Substitutions in a minibinder against a DUF5615 family PIN-like protein

The target was a DUF5615 family PIN-like protein from a Nitrospirota bacterium.

Target sequence: MRFLVDENLPFSLTQLLREFNHDVFDVADSSLRGSPDERLWKLSARESRVIITKDLDFPFPHISPYPPGLILIRVPDFFTGEQITRLFSKALKTMNLEDLKGQIIVVSPGQIRFRPLQSK

Starting binder: QAELTEEERIQAEALADAREYFRRRGRSPAYYDPSKPPVYDSLEEMLAGSREYERVYERFVRRRRARQ

Modelled complex:
């Protein structure tokens, strides 16, 4: 599966995805570091990458086409990168990766929420 | 059999606290029962609920850390 990992996430999350043979565009390790979220949204839609981010501003429901999916990781500010990656790893074990397509998914400690990314 | 670290124990207990908080307030089962599918009328409602969940969970983590 193809992902775009936003720059405010730990590199260990990118490493985890690559260990499972996913194609990951890591924004922090790219020429697009510091890019506006809107640009990353458009790039992800164009390249068919599921976006992974901590930023609640990310869904842009008025900008089509949409990325194939969006994963929001929502944790307290004191979570370490290791804790974030461990939470994400556990979340992936509870879902089928095909269930990501067309969805916004919010991953929090002890909770995963799903909704179609496109309104109705 | 596996022993949780102190931090893992605090986080697990705070999660139970948060789930009970939402259950007592009559909130959607999506806040406290992972076996229930979430029901949201809109994306904005989903994101607002996520912010509220985060604040409540963080509050209970802080409270349990302070009891050390």
């Amino acid at each position: 599966m193809r992902f775009l990992v936003d720059e405010n996430l730990p590199f260990s999350l990118t490493q985890l995805l690559r260990e499972f043979n996913h194609d990951v565009f890591d924004v922090a390790d790219s020429s697009l570091r510091g890019s506006p979220d809107e640009r990353l949204w458009k790039l992800s839609a164009r390249e068919s990458r599921v976006i992974i981010t901590k930023d609640l501003d990310f869904p842009f429901p008025h900008i089509s086409p949409y990325p194939p999916g969006l994963i929001l990781i929502r944790v307290p500010d004191f979570f370490t990168g290791e804790q974030i990656t461990r939470l994400f790893s556990k979340a992936l074990k509870t879902m089928n990766l095909e269930d990501l397509k067309g969805q916004i998914i919010v991953v929090s400690p002890g909770q995963i929420r799903f909704r179609p990314l496109q309104s109705k | 059999q596996a022993e949780l670290t102190e931090e893992e124990r605090i986080q697990a207990e705070a999660l139970a606290d948060a789930r009970e908080y939402f259950r007592r307030r009559g909130r959607s089962p999506a806040y406290y029962d992972p076996s229930k599918p979430p029901v949201y009328d809109s994306l904005e409602e989903m994101l607002a609920g996520s912010r509220e969940y985060e604040r409540v969970y963080e509050r209970f983590v802080r409270r349990r850390r302070a009891r050390q």

All structures and binding effects described here were computed, not measured.

Trial 1. Modeled here was p.Glu8Lys + p.Arg51Asp, which appeared to impair binding. The variant could not be placed reliably on the target. Binder Glu8, in helix 1, had grazed target Arg86, and Arg51, in helix 2, had rested against target Leu56. Lysine may have been repelled by Arg86, and aspartate offered Leu56 little nonpolar surface. The starting design remained the current lead.

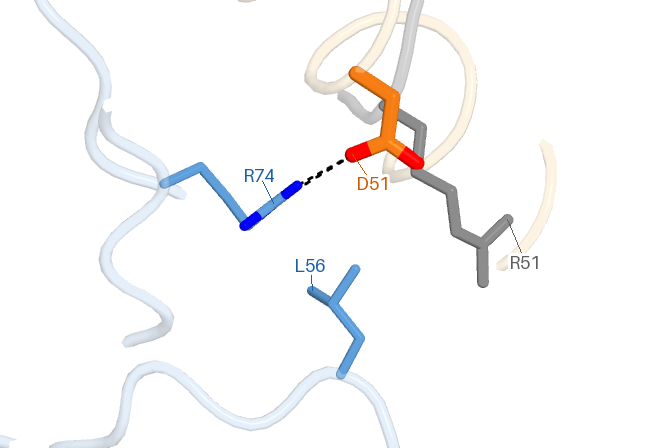
Binder p.Arg51Asp with target Leu56 and Arg74, showing the old side chain in gray, the new one in orange and target residues in blue. In every panel, a dashed line is a polar contact in that particular model; the text follows the consensus of the predictions, so the two can differ.

Trial 2. For the p.Ser42Thr + p.Leu43Ala variant, the interface was predicted to bind worse, and no dependable complex emerged. The binder's loop residue Ser42 had only brushed target Arg115, but Leu43, in helix 2, had lain against target Pro59 and Ile104. Shortening it to alanine probably left that hydrophobic patch uncovered.

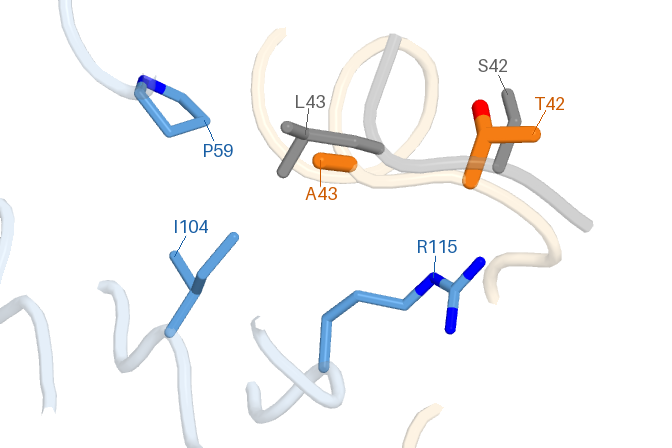
Binder p.Ser42Thr + p.Leu43Ala with target Pro59, Ile104 and Arg115.

Trial 3. With p.Leu15Ile + p.Tyr32Phe + p.Ser50Gln, predicted binding improved, and this became the current lead. In helix 2, Ser50 had scarcely reached the target, whereas the longer Gln50 lay against target Arg74 and Val106 and hydrogen-bonded to Ser108 and Gln111. In helix 1, Ile15 kept the contact with target Gly110 and added Pro109. Loop position 32 had no persistent contact before or after. Binder Ala30, Pro38 and Tyr53 each gave up a contact. The glutamine's reach was a plausible source of the gain, though it was not tested alone.

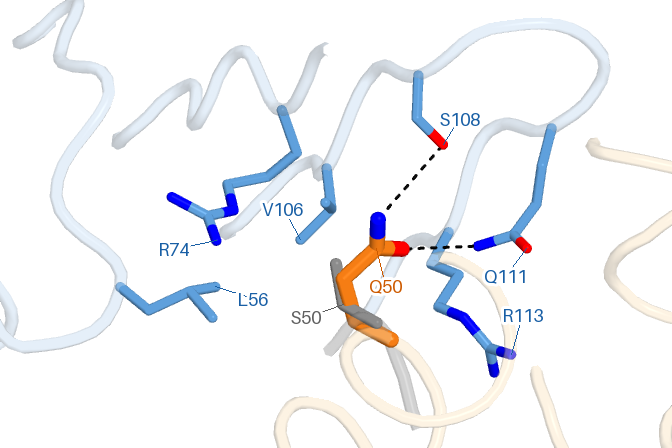
Binder p.Ser50Gln with target Leu56, Arg74, Val106, Ser108, Gln111 and Arg113.

Trial 4. Modeling p.Gln11Glu + p.Tyr57Phe appeared to leave binding about the same, so the current lead stood. Glu11 met target Phe79 as glutamine had, and Phe57, in helix 2, still covered target Pro76 and Pro109, although binder Met46 lost touch with target Phe114. Aromatic rings sit well against prolines, and the tyrosine hydroxyl seemed dispensable.

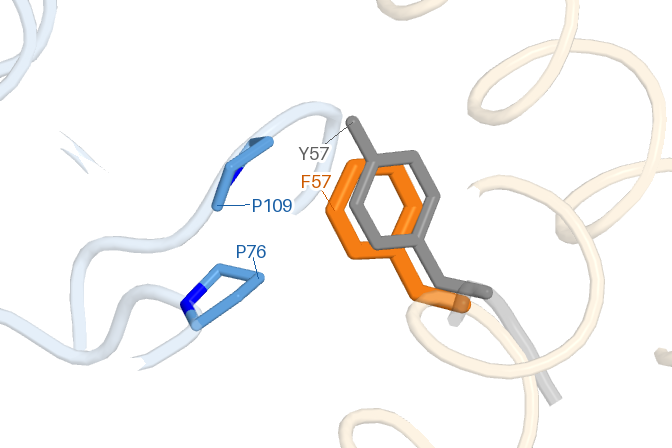
Binder p.Tyr57Phe with target Pro76 and Pro109.

Trial 5. The p.Gln11Leu + p.Phe60Ala variant was predicted to bind better and became the current lead. Gln11, in helix 1, had contacted target Phe79, while Leu11 reached Phe78 as well. A nonpolar side chain presumably suited these aromatic rings. Binder position 60, in helix 2, had no lasting target contact in either form, though an indirect contribution could not be excluded.

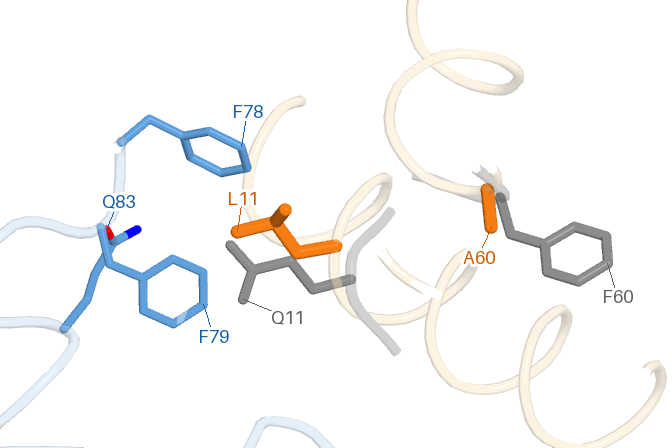
Binder p.Gln11Leu + p.Phe60Ala with target Phe78, Phe79 and Gln83.

Trial 6. The consequence of p.Ile15Phe + p.Tyr31Phe + p.Glu54Asp was a large fall in predicted binding. The binder shifted, and Phe15 met target Gln111 instead of Pro109 and Gly110. Loop residue 31 traded its backbone hydrogen bond with target Ile112 for one with Arg113, while Asp54 preserved the salt bridge to target Arg74. Binder Glu44 and Leu47 found new contacts, but Glu8 lost a salt bridge to target Arg86, Leu11 left Phe78, and Arg19 lost its hydrogen bond to the Gly110 backbone. The ring at 15 may have been too bulky for that target loop.

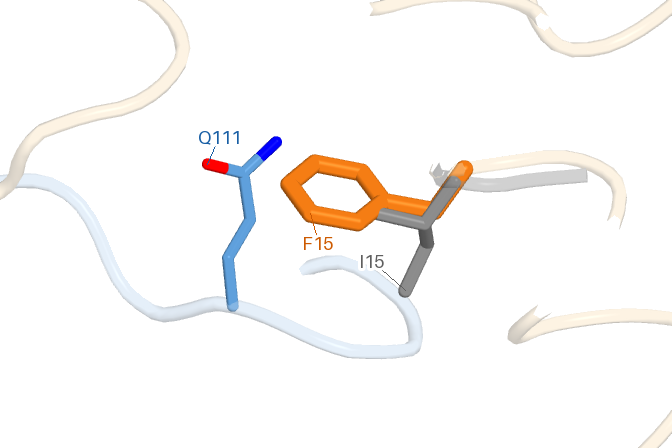
Binder p.Ile15Phe with target Gln111, the old binder superposed on the new pose.

Trial 7. Next came p.Gln50Phe + p.Glu58Asp, which appeared to impair binding severely, leaving no trustworthy model of the complex. In the current lead, Gln50 lay against target Val106 and Arg113 and hydrogen-bonded to Gln111 and Arg113. A phenyl ring could not supply those bonds and may have crowded the site. Shortening binder Glu58 may also have cost its contact with target Pro76.

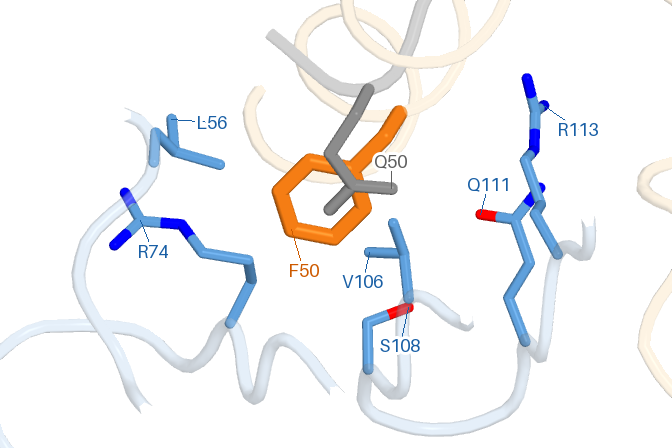
Binder p.Gln50Phe with target Leu56, Arg74, Val106, Ser108, Gln111 and Arg113.

Trial 8. For p.Leu11Arg + p.Leu43Pro + p.Gly49Ala, the interface was predicted to bind far worse, with no reliable placement. Arginine put a long, charged side chain where Leu11 had met target Phe78 and Phe79. Proline removed the leucine that covered target Pro59 and Ile104 and may have distorted helix 2. Gly49 had bonded to target Arg113 through its backbone, which alanine could in principle also do, so the other substitutions were likelier causes.

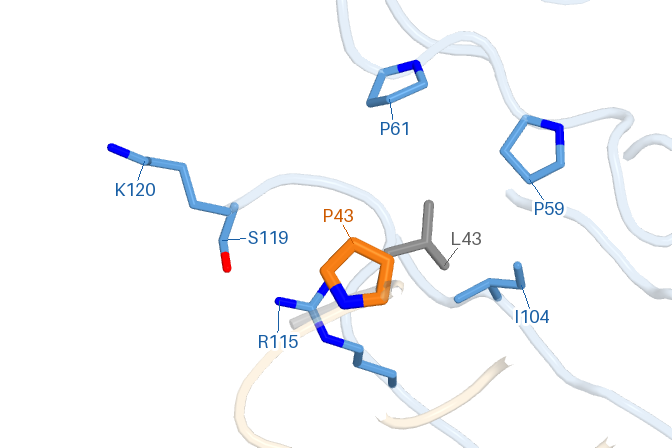
Binder p.Leu43Pro, superposed on the earlier design's pose, with target Pro59, Pro61, Ile104, Arg115, Ser119 and Lys120.

Trial 9. With p.Glu7Ala + p.Ile15Arg, predicted binding worsened greatly, and the binder's position was again uncertain. Glu7, in helix 1, had only skimmed target Phe78 and Gln83, whereas Ile15 had fitted against target Pro109 and Gly110. A large, charged side chain probably suited that spot poorly, although the loss of Glu7 may also have mattered.

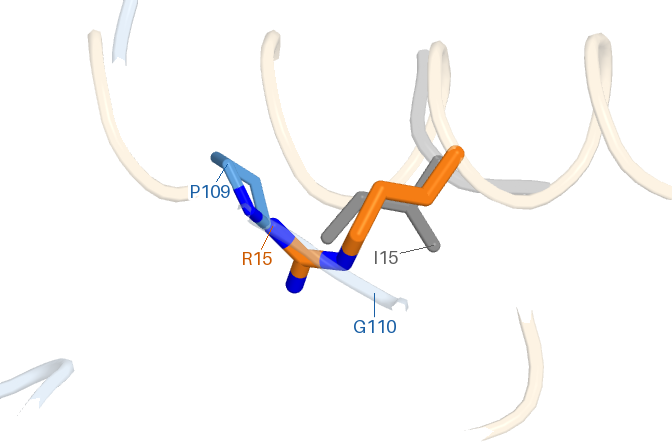
Binder p.Ile15Arg, superposed on the earlier design's pose, with target Pro109 and Gly110.

Trial 10. Modeled here was p.Val39Arg + p.Leu43Phe, which appeared to enhance binding and became the current lead. Phe43 kept the leucine's contacts with target Pro59 and Ile104 and extended to Leu72, suggesting that this hydrophobic patch had room for a ring. Loop position 39 made no sustained contact either way. Binder Ala30 gained a backbone hydrogen bond with target Ile112, and Gln50 regained its bond to Ser108. Binder Leu11 lost target Phe78, and Leu47 and Arg51 lost Leu56.

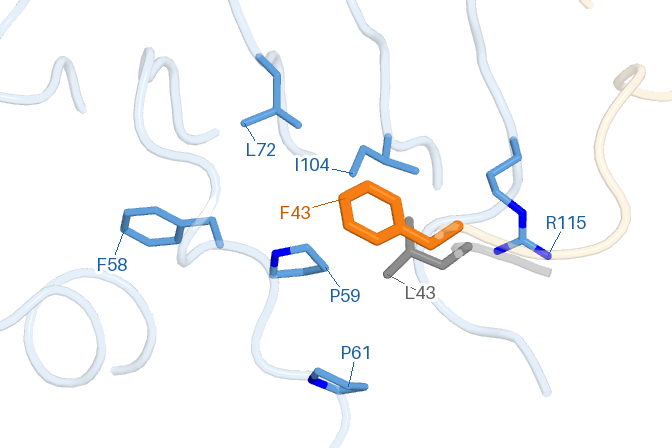
Binder p.Leu43Phe with target Phe58, Pro59, Pro61, Leu72, Ile104 and Arg115.

Trial 11. The p.Tyr31Trp + p.Phe32Tyr + p.Lys36Arg variant, altered entirely in the loop, was predicted to bind far worse. By now the current lead's Phe32 nestled among target Met95, Asp99, Ile105, Ile112 and Phe114, but Tyr32 retained only Ile112. Backbone bonds from binder residues 30 and 31 to Ile112 disappeared, as did contacts from binder Pro34 and Pro38. Arg36 lacked even the lysine's faint touch on target Phe114. A hydroxyl in a largely nonpolar pocket, or the bulky tryptophan, may have dislodged the loop.

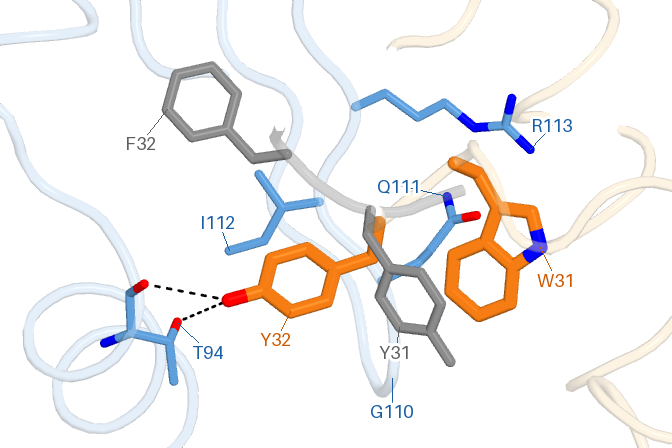
Binder p.Tyr31Trp + p.Phe32Tyr with target Thr94, Gly110, Gln111, Ile112 and Arg113, the old binder superposed on the new pose.

Trial 12. Under p.Ala30Leu + p.Gln50Met, predicted binding fell sharply. Met50 still lay against target Arg74 and Val106 and added Leu56, but lacked the glutamine's hydrogen bonds to Ser108 and Arg113. Leu30 kept target Gln111 but lost Arg113, and neither it nor binder Tyr31 paired with the Ile112 backbone any longer. Nonpolar contact apparently could not replace the bonds at 50, and leucine may have held the loop off the target strand.

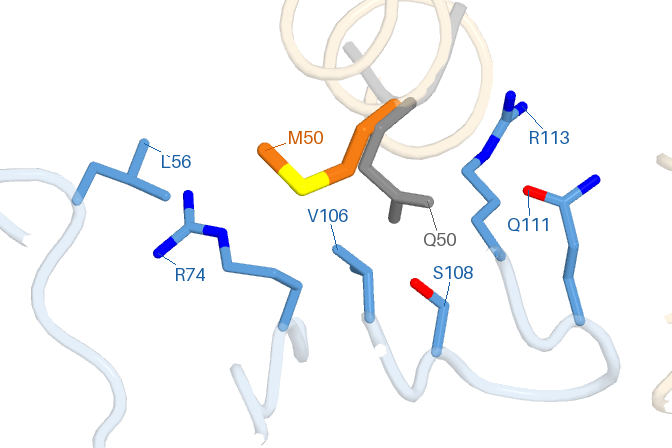
Binder p.Gln50Met with target Leu56, Arg74, Val106, Ser108, Gln111 and Arg113.

Trial 13. Modeling p.Tyr31Ala + p.Pro34Asp appeared to weaken binding greatly. Ala31 only grazed target Gly110 and Ile112, without the backbone bond. Pro34 had rested on target Asp99, while Asp34 made no stable contact, perhaps because the like charges repelled. Binder Phe32 moved from target Met95 and Asp99 toward Leu87, Lys90 and Ala91, suggesting that the replaced residues had helped set the loop's shape.

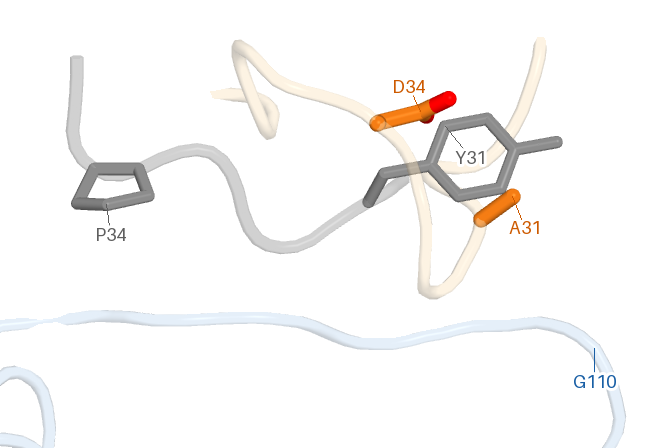
Binder p.Tyr31Ala + p.Pro34Asp with target Gly110, the old binder superposed on the new pose.

Trial 14. For p.Phe43Gln + p.Tyr57Ile, the interface was predicted to bind far worse, and no credible complex was obtained. Glutamine put a polar amide where Phe43 had covered target Pro59, Leu72 and Ile104. Isoleucine removed the flat ring that had spanned target Pro76 and Pro109. Either loss could have been responsible.

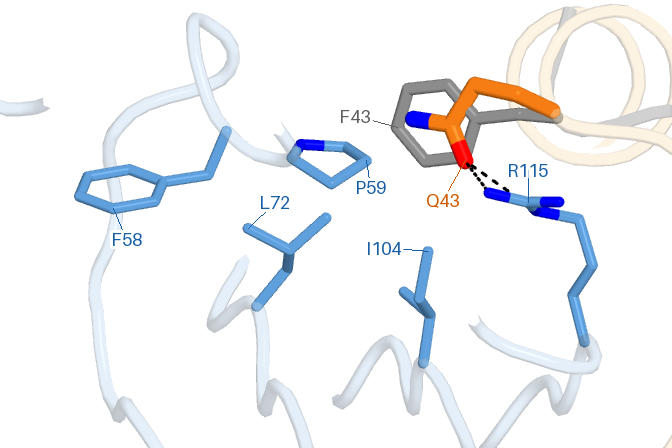
Binder p.Phe43Gln with target Phe58, Pro59, Leu72, Ile104 and Arg115.

Trial 15. With p.Glu7Asn + p.Arg65Gln, predicted binding worsened greatly. Glu7 had just brushed target Gln83, and Arg65, late in helix 2, had lain against target Phe78. Neither replacement held a contact, though binder Leu11 regained Phe78. Arginine can interact favorably with an aromatic ring, but these modest changes did not explain so large a drop.

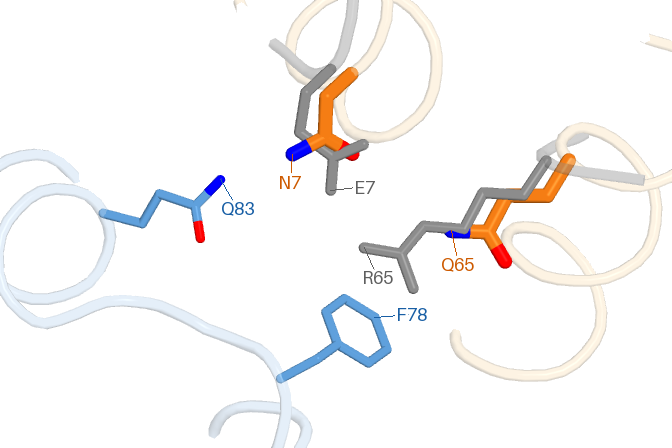
Binder p.Glu7Asn + p.Arg65Gln with target Phe78 and Gln83.

Trial 16. Modeled here was p.Glu8Gln + p.Gly49Glu, which appeared to leave binding essentially unchanged, so it was not carried forward. Gln8 gave up the salt bridge to target Arg86, while Glu49 formed one with target Arg113 in place of the glycine's backbone bond. Binder Ala30 gained a backbone bond to target Gln111, and Leu47 regained Leu56. Gains and losses may have cancelled, and neither Glu8 nor Gly49 seemed essential.

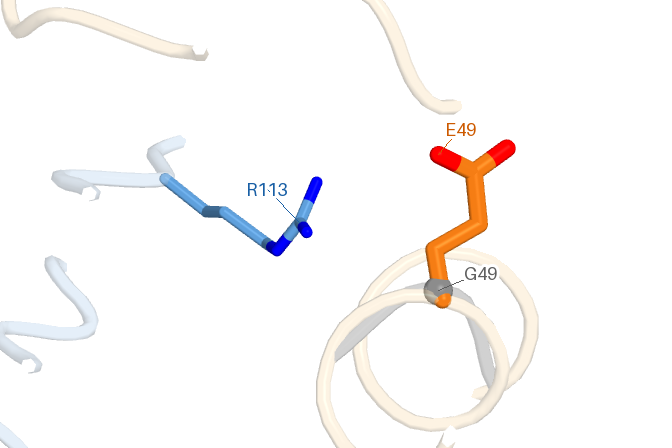
Binder p.Gly49Glu with target Arg113.

The best design was that of trial 10, carrying p.Gln11Leu + p.Leu15Ile + p.Tyr32Phe + p.Val39Arg + p.Leu43Phe + p.Ser50Gln + p.Phe60Ala. It was predicted to bind far better than the start, with a confidently modeled interface.

Final binder: QAELTEEERILAEAIADAREYFRRRGRSPAYFDPSKPPRYDSFEEMLAGQREYERVYERAVRRRRARQ

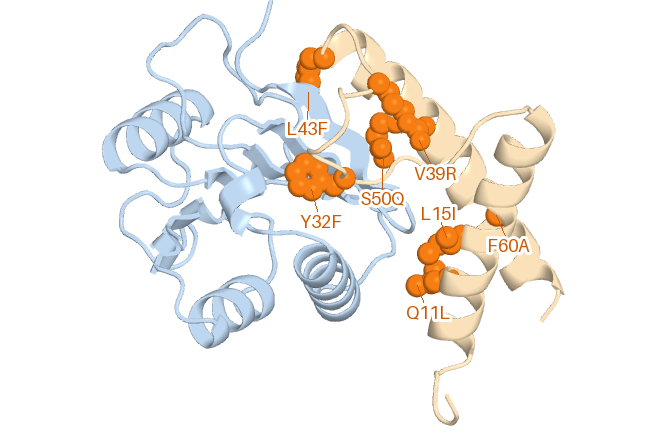
The whole final complex, with the target in pale blue, the binder in pale orange and side chains differing from the start as orange spheres.

Because substitutions always came in combination, preferences at single positions remained inferences. The predictions favored hydrophobic binder side chains matched in size to each target patch: Phe43 over Pro59, Leu72 and Ile104, Ile15 against Pro109 and Gly110, Leu11 at Phe79, and an aromatic ring at 57 over Pro76 and Pro109. Binder Met46, never varied, lay across the target strands at Ile104, Val106 and Arg113 to Arg115. Beside it, the models favored a long, polar Gln50 bonding to target Ser108 and Arg113, with an acid at 54 facing Arg74. They also favored a binder loop whose Ala30 and Tyr31 paired with the target's Ile112 backbone and whose Phe32 sat by Met95, Ile105 and Phe114.

The predictions argued against alanine, proline or glutamine at binder position 43, nonpolar replacements for Gln50, arginine at 11, large side chains at 15, and disturbing loop residues 30 to 34. For less evident reasons, they also favored keeping the binder's Glu7 and Arg65.